The target is a nuclear transport factor 2 family protein from Myxococcota.

Target sequence: MRSYLPSVLALALGLSVLSGCSKTFIPNTDVEDTSDNRRIVKFCEEYRHAVEEKNVGKILGLVSPRYFEDGGNTKDDDDIDYEGLKQFLTGNFAKTEGIRYEIRYRRVTVTPSSRVYIDYTFSASWRIPGVKAEEWKHAVADNRLELVPDGESYKIVAGL

Starting binder sequence: RYRRFLGYLADNDDDQGDDEKEDALIEFFASEFQSQDPGLSKAEGEAKARELLRDPANREMVVEEAGRFFSESEIDRILRRLQ

Co-folded model of the target and the binder:
């Protein structure tokens, strides 16, 4: 068994099939399996796929005109509103030759005002022009996406 | 605490050093440990990942699990640094 670190441990836990299953999670996530959470994760998967496609128009279609992100670090002015997001995506995707962007959804929280927080860990790799073909850039980090309801779906208001 | 993937693309001008690739590989496995044991802190997941990566017996499994994101040559360079 070589597929997973815990395959040996998971095998032992699998033998205890009747113990400990008090919650059901959406497959390949740590998010509780409810119809609302499946809808939210499905929306986030549309976002994730649009990033891998480098499809600016699809991403903007998922984003609220009230989008705002303050950058969260000390780099140059990282604050981006909706009008700046198109230029940001276009410029940075033009510098990127390919994207692999996987997400492990950790938690979905819905506030009393119906704002949705999705906490997740992403694993990404991408290439840049002129670098050795076998050298990838890599990032693994935690992030939060923020959504608001929009009809039967959602719009992203922060976290890109 | 939170880091946006698009922010990494904005900083895309520099070659990624071996230290940064090593950290990413550690975080890759730390995330898997935390998924399997939600009671683990990030630091505990990282400690387990470092333990995994320091043991040469785990090389084949590391390549199998991380090969979708890291090339085998990158993994071997990282493992040599940790071992």
């Amino acid at each position: 068994m070589r597929s997973y670190l815990p395959s040996v441990l998971a095998l032992a836990l699998g033998l205890s099939v009747l113990s400990g299953c008090s919650k059901t999670f959406i497959p390949n996530t740590d998010v509780e399996d409810t119809s609302d959470n499946r809808r939210i994760v499905k929306f986030c998967e549309e976002y994730r796929h649009a990033v891998e496609e480098k499809n600016v128009g699809k991403i903007l279609g998922l984003v609220s005109p009230r989008y705002f992100e303050d950058g969260g670090n000390t780099k140059d002015d990282d604050d981006i509103d909706y009008e700046g997001l198109k230029q940001f995506l276009t410029g940075n995707f033009a510098k990127t030759e390919g994207i692999r962007y996987e997400i492990r959804y950790r938690r979905v929280t819905v506030t009393p005002s119906s704002r949705v927080y999705i906490d997740y860990t992403f694993s990404a790799s991408w290439r840049i022009p002129g670098v050795k073909a076998e050298e990838w850039k890599h990032a693994v980090a935690d992030n939060r996406l923020e959504l608001v309801p929009d009809g039967e779906s959602y719009k992203i208001v922060a976290g890109l | 605490r939170y880091r946006r993937f698009l922010g990494y693309l904005a900083d895309n001008d520099d070659d990624q050093g071996d230290d940064e690739k090593e950290d990413a590989l550690i975080e890759f496995f730390a995330s898997e440990f935390q998924s399997q044991d939600p009671g683990l802190s990030k630091a505990e997941g990282e400690a387990k990942a470092r333990e995994l990566l320091r043991d040469p017996a785990n090389r084949e499994m590391v390549v199998e699990e991380a090969g979708r994101f890291f090339s085998e040559s990158e993994i071997d360079r990282i493992l040599r640094r940790l071992q």

All structures and binding effects described here are predicted by computation, not measured in a laboratory.

## Mutant 1: S31I

S31I, in helix 2, is predicted to weaken binding. The serine hydrogen-bonds to target R106 through side chain and backbone. Isoleucine has no hydroxyl to offer and finds no lasting partner, which probably explains the loss.

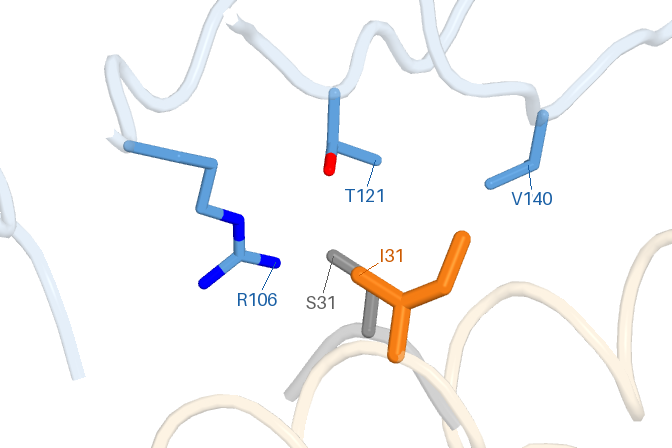
S31I, with the old side chain gray, the new one orange, and target R106, T121 and V140 blue. Here and below, any dashes link polar atoms that lie close in one sampled model; the discussion ignores those that don't recur across predictions.

## Mutant 2: K21Y

The calculation strongly disfavors K21Y, also in helix 2. Lysine forms a salt bridge with target E135, hydrogen-bonds to the backbone of target W136 and rests against target H138. Losing its charge is a plausible cause, but the mutant cannot be placed reliably enough to tell.

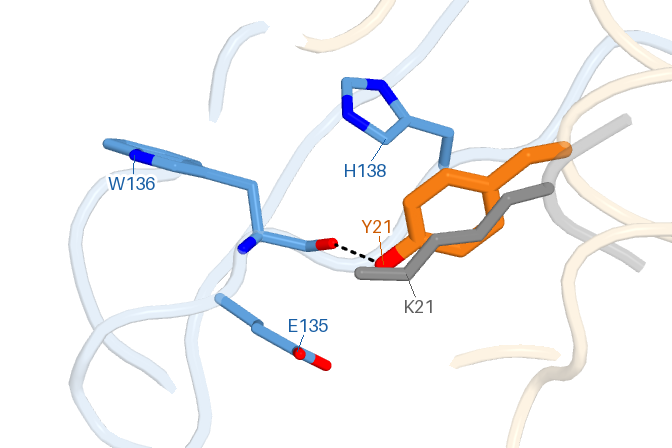
K21Y beside target E135, W136 and H138.

## Mutant 3: F70Y

F70Y, in the loop after helix 4, is predicted to be very damaging. Phenylalanine lies against target H138, whereas tyrosine holds no stable contact. The binder shifts, and its Q16 lets go of target K137 and H138. The added hydroxyl may be hard to accommodate here.

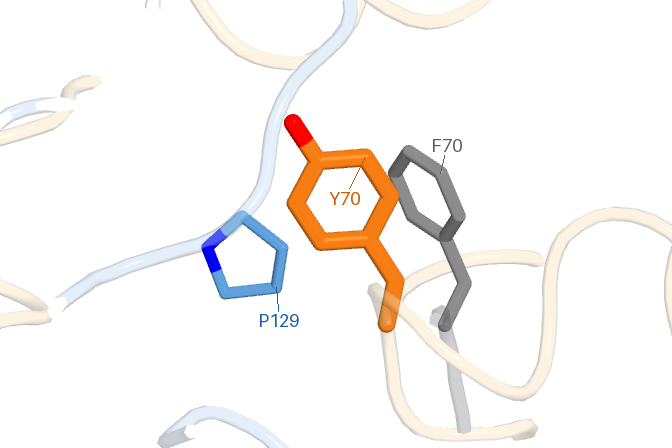
F70Y near target P129, with the old binder superimposed on the new pose.

## Mutant 4: F33L

F33L is predicted to be tolerated, with no clear gain, and is not kept. Neither hydrophobic side chain at this helix 2 position engages the target consistently. Binder Q36 and E65 lose their packing against target P6 and Y4, apparently at little cost.

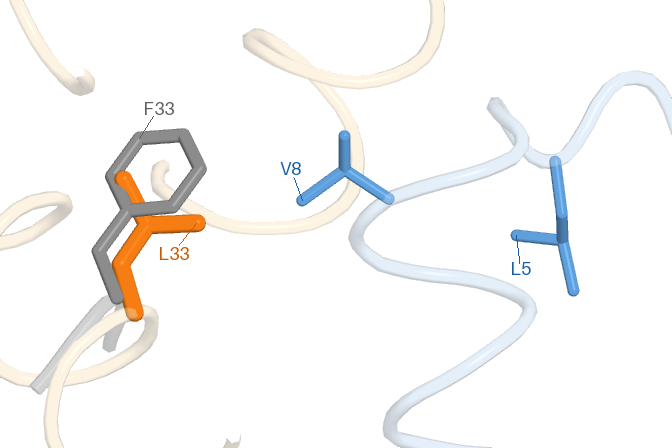
F33L with target L5 and V8.

## Mutant 5: S35Q

The predicted effect of S35Q, in helix 2, is negative. Serine hydrogen-bonds to target R104 and R106, while the longer glutamine lies against target N28 instead. Binder S31 also loses a bond to target R106, suggesting that the serines work together.

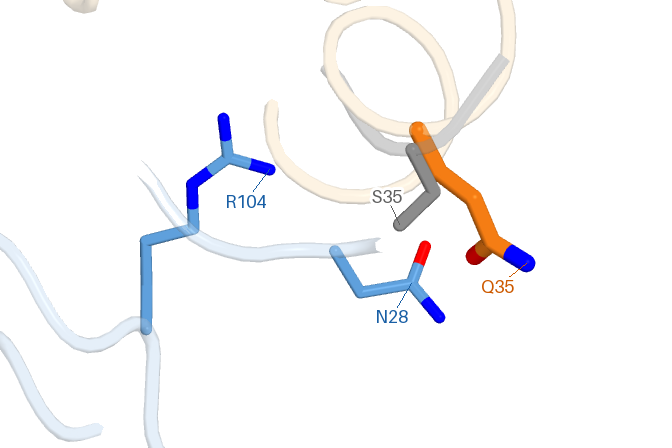
S35Q near target N28 and R104, with the old binder overlaid on the new pose.

## Mutant 6: E74T

With E74T in helix 5, the design is much less likely to bind, by the model. Although close to the like-charged target E135, glutamate hydrogen-bonds to the target's H138 and W136 backbone. Threonine, probably too short, keeps none of this, and the binder moves so that its F69 meets target P129, G130 and V131.

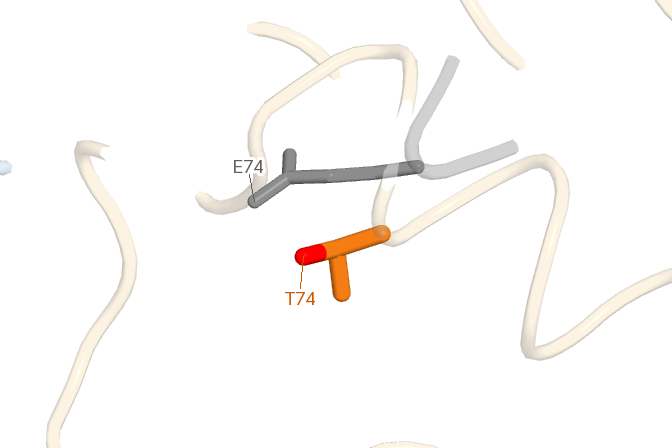
E74T, with the old binder superimposed on the new pose.

## Mutant 7: R68L

R68L, in helix 4, has a large negative predicted effect. Arginine forms a salt bridge with target E102, and its backbone bonds to target R100. Leucine only grazes that arginine, and its hydrocarbon side chain is presumably a poor partner for the target's carboxylate.

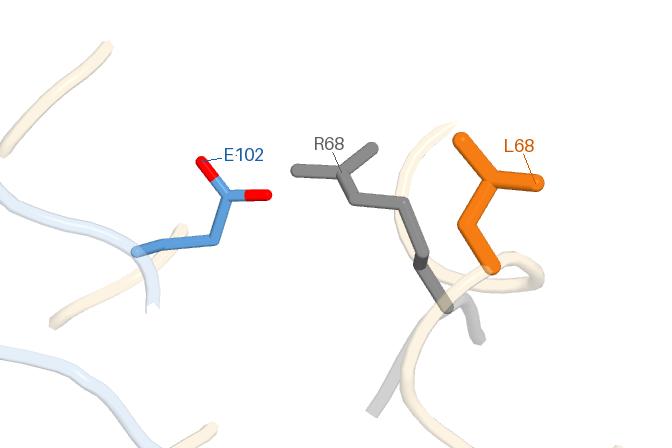
R68L beside target E102.

## Mutant 8: S35E

S35E is disfavored by the calculation. An acid might seem suited to target R104 and R106, yet glutamate, like glutamine, gives up the serine's bonds to them and settles against target N28. Side-chain length appears to matter more here than charge.

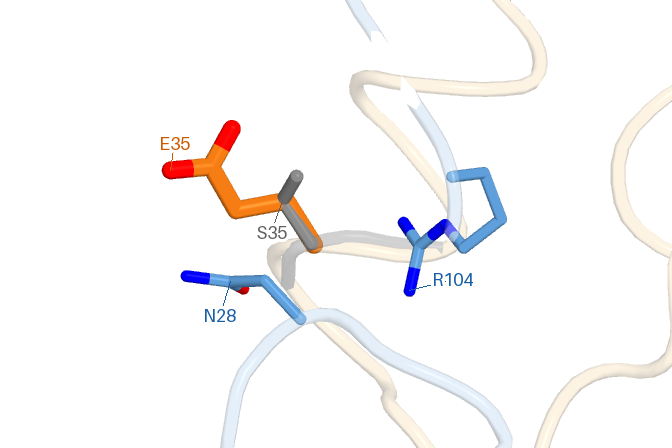
S35E near target N28 and R104, with the old binder overlaid on the new pose.

## Mutant 9: E74D

E74D is predicted to weaken binding sharply. Aspartate keeps the charge but is one methylene shorter, and merely brushes target H138. The glutamate's hydrogen bonds disappear, as does the salt bridge from binder R77 to target E135. Taken with threonine, this points to reach as the requirement.

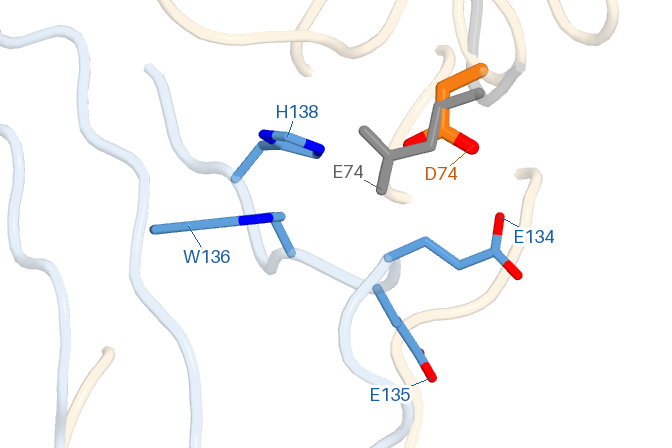
E74D with target E134, E135, W136 and H138.

## Mutant 10: E65Y

The predicted effect of E65Y, in helix 4, is roughly neutral, so the starting design remains the running best. Glutamate contacts target S3 and Y4, and tyrosine contacts target V8 and L9, each bonding to the target's backbone. One hold on this N-terminal stretch seems about as good as another.

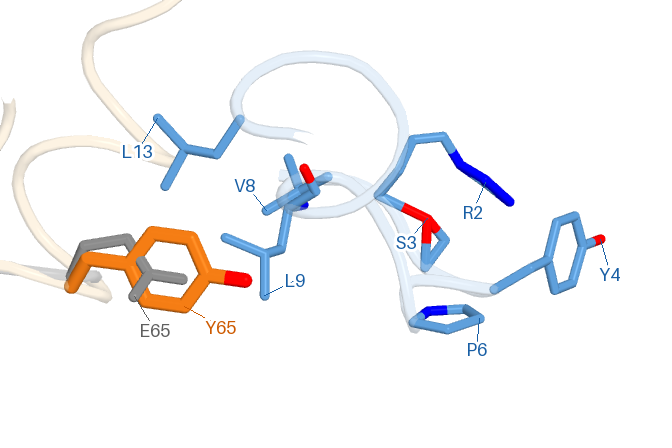
E65Y with target residues including S3, Y4, V8 and L9.

## Mutant 11: F5V

F5V, in helix 1, is predicted to be damaging. The ring occupies a hydrophobic pocket formed by target V51, I99, Y101, F122, A124 and W126. Of these, valine keeps only Y101 and F122, while picking up target Y120 and N143. It likely leaves the pocket underfilled.

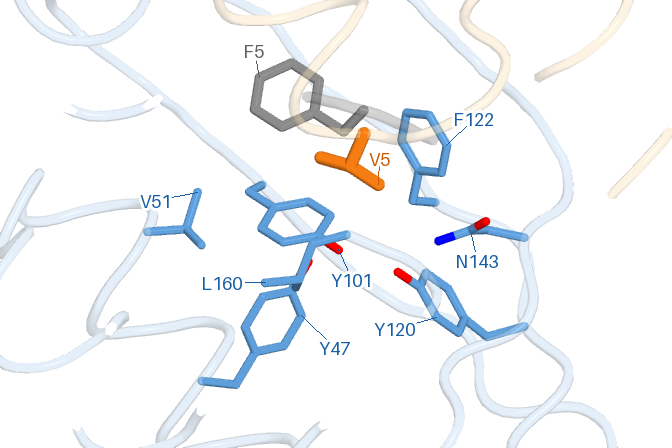
F5V among target residues including V51, Y101, Y120, F122 and N143.

## Mutant 12: P38R

P38R is predicted to strengthen binding, and this mutant becomes the running best. Proline, in the loop between helices 2 and 3, has no persistent target partner. Arginine reaches target F25, bonds to the backbone of target T29 and forms a salt bridge with target D30. This new foothold probably accounts for the gain, although binder R4 also rearranges its contacts.

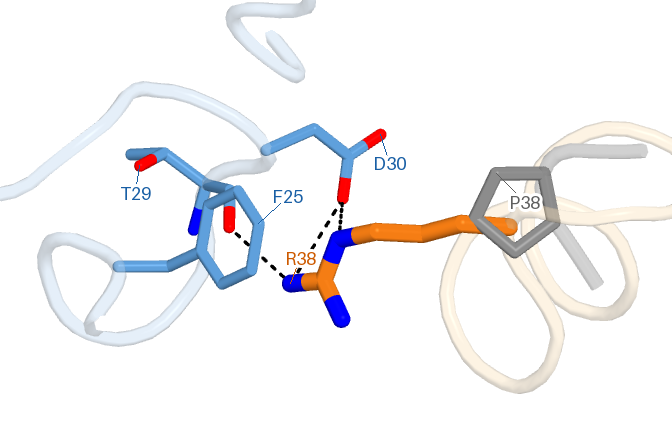
P38R with target F25, T29 and D30.

## Mutant 13: N12Q

Added to the P38R design, N12Q is strongly disfavored by the calculation. In this model the asparagine, in the loop after helix 1, only skims target K95, while glutamine lies against target I128. That swap hardly explains the drop. Distant losses may contribute, including a bond from binder S31 to target R106 and the packing of binder R38 against target D30.

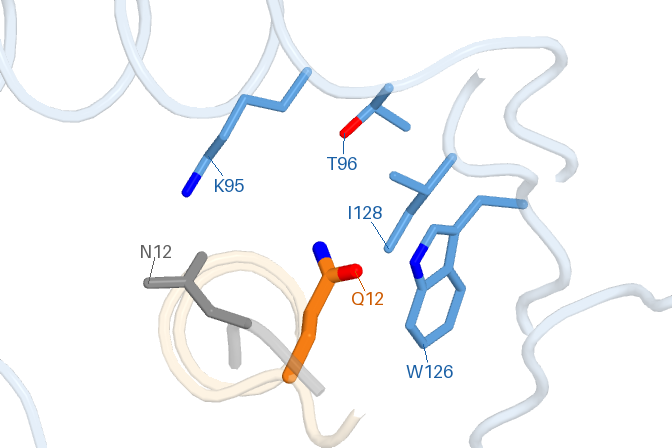
N12Q with target K95, T96, W126 and I128.

## Mutant 14: F5V

F5V, now made alongside the retained P38R, has a negative predicted effect. The ring's broad contact shrinks to target Y101 and F122, and neighboring binder L6 loses target L89. Again, a small hydrophobic side chain seems insufficient for this pocket.

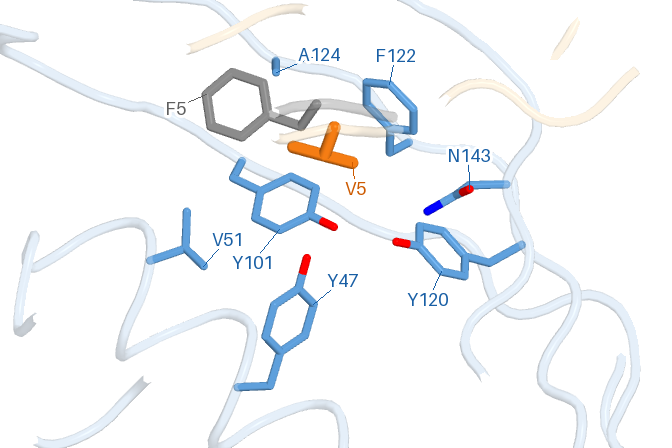
F5V among target residues including V51, Y101, F122 and A124.

## Mutant 15: E27K

E27K, in helix 2, is predicted to be advantageous and joins P38R in the running best. Glutamate and lysine both rest against target V140, so the contacts do not explain the gain. A longer-range electrostatic benefit from the charge reversal is possible.

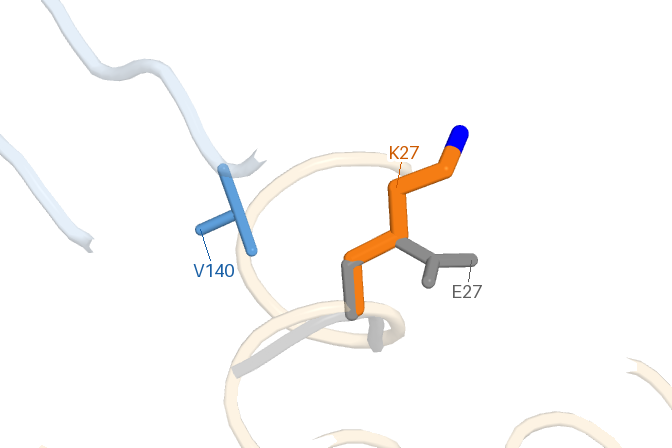
E27K beside target V140.

## Mutant 16: S31E

S31E makes the running best far less likely to bind, by the model. Glutamate gains a salt bridge with target R106 and touches target T121. However, the serine's hydrogen bonds go, binder S35 loses target R104 and R106, and binder F28 leaves target S123. As with isoleucine, a larger residue seems to disturb a close polar fit.

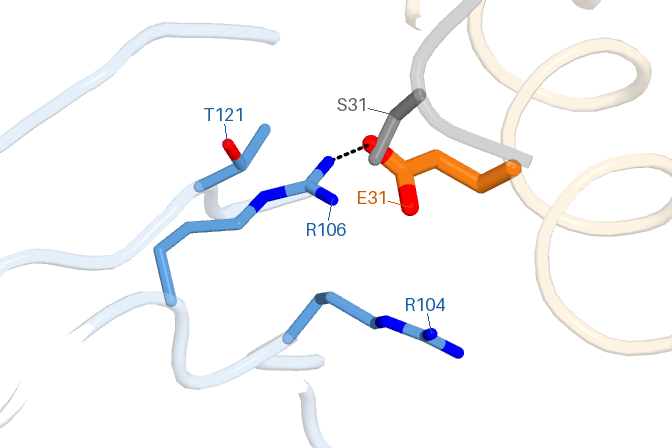
S31E with target R104, R106 and T121.

## Mutant 17: N12Q

On the E27K+P38R design, N12Q is predicted to weaken binding. Here asparagine hydrogen-bonds to target W126, part of the pocket around binder F5. Glutamine stays against target I128 but bonds instead to target N92, T96 and K137. These new partners apparently do not compensate, and in both backgrounds the shorter amide is preferred.

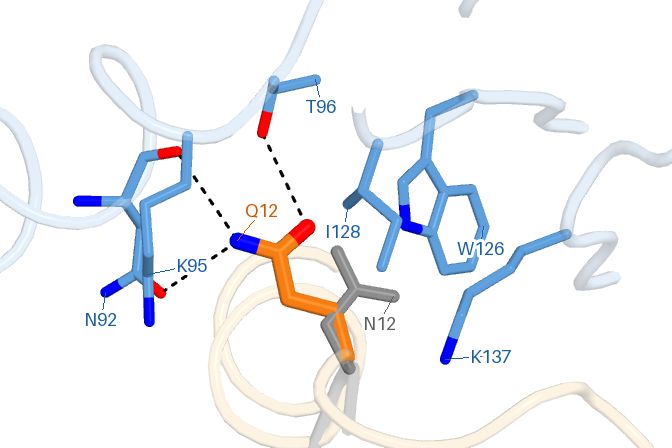
N12Q with target residues including N92, T96, W126, I128 and K137.

## The final design and what the target wants

The overall best is E27K+P38R, which the calculation strongly favors over the start and models with a confident interface.

Final binder sequence: RYRRFLGYLADNDDDQGDDEKEDALIKFFASEFQSQDRGLSKAEGEAKARELLRDPANREMVVEEAGRFFSESEIDRILRRLQ

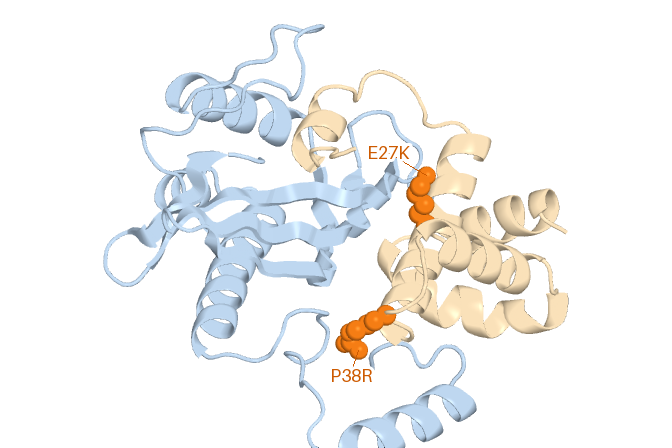
The whole final complex, with the target pale blue, the binder pale orange and the side chains changed by E27K+P38R as orange spheres.

The predictions favor a large hydrophobic side chain at binder position 5, where phenylalanine fits the pocket around target Y101, F122 and W126 better than valine. Binder L6, Y8 and L9 extend that hydrophobic face, though none was varied.

Around it, the model prefers polar residues of the proper length. The binder's small S31 and S35 suit the target's R104 and R106 patch, its N12 fits beside target W126, and its E74 reaches target W136 and H138. Positive side chains are favored at binder positions 21, 38 and 68, facing target E135, D30 and E102 respectively, and lysine is favored at 27 for less clear reasons. Binder positions 33 and 65 each tolerate the change tried.

The predictions argue against enlarging the binder's S31, S35 or N12, shortening its E74, adding a hydroxyl to its F70, or replacing its salt-bridging K21 or R68 with uncharged residues. They favor a new contact from an idle position, as at 38, over one that displaces an existing hydrogen-bond network.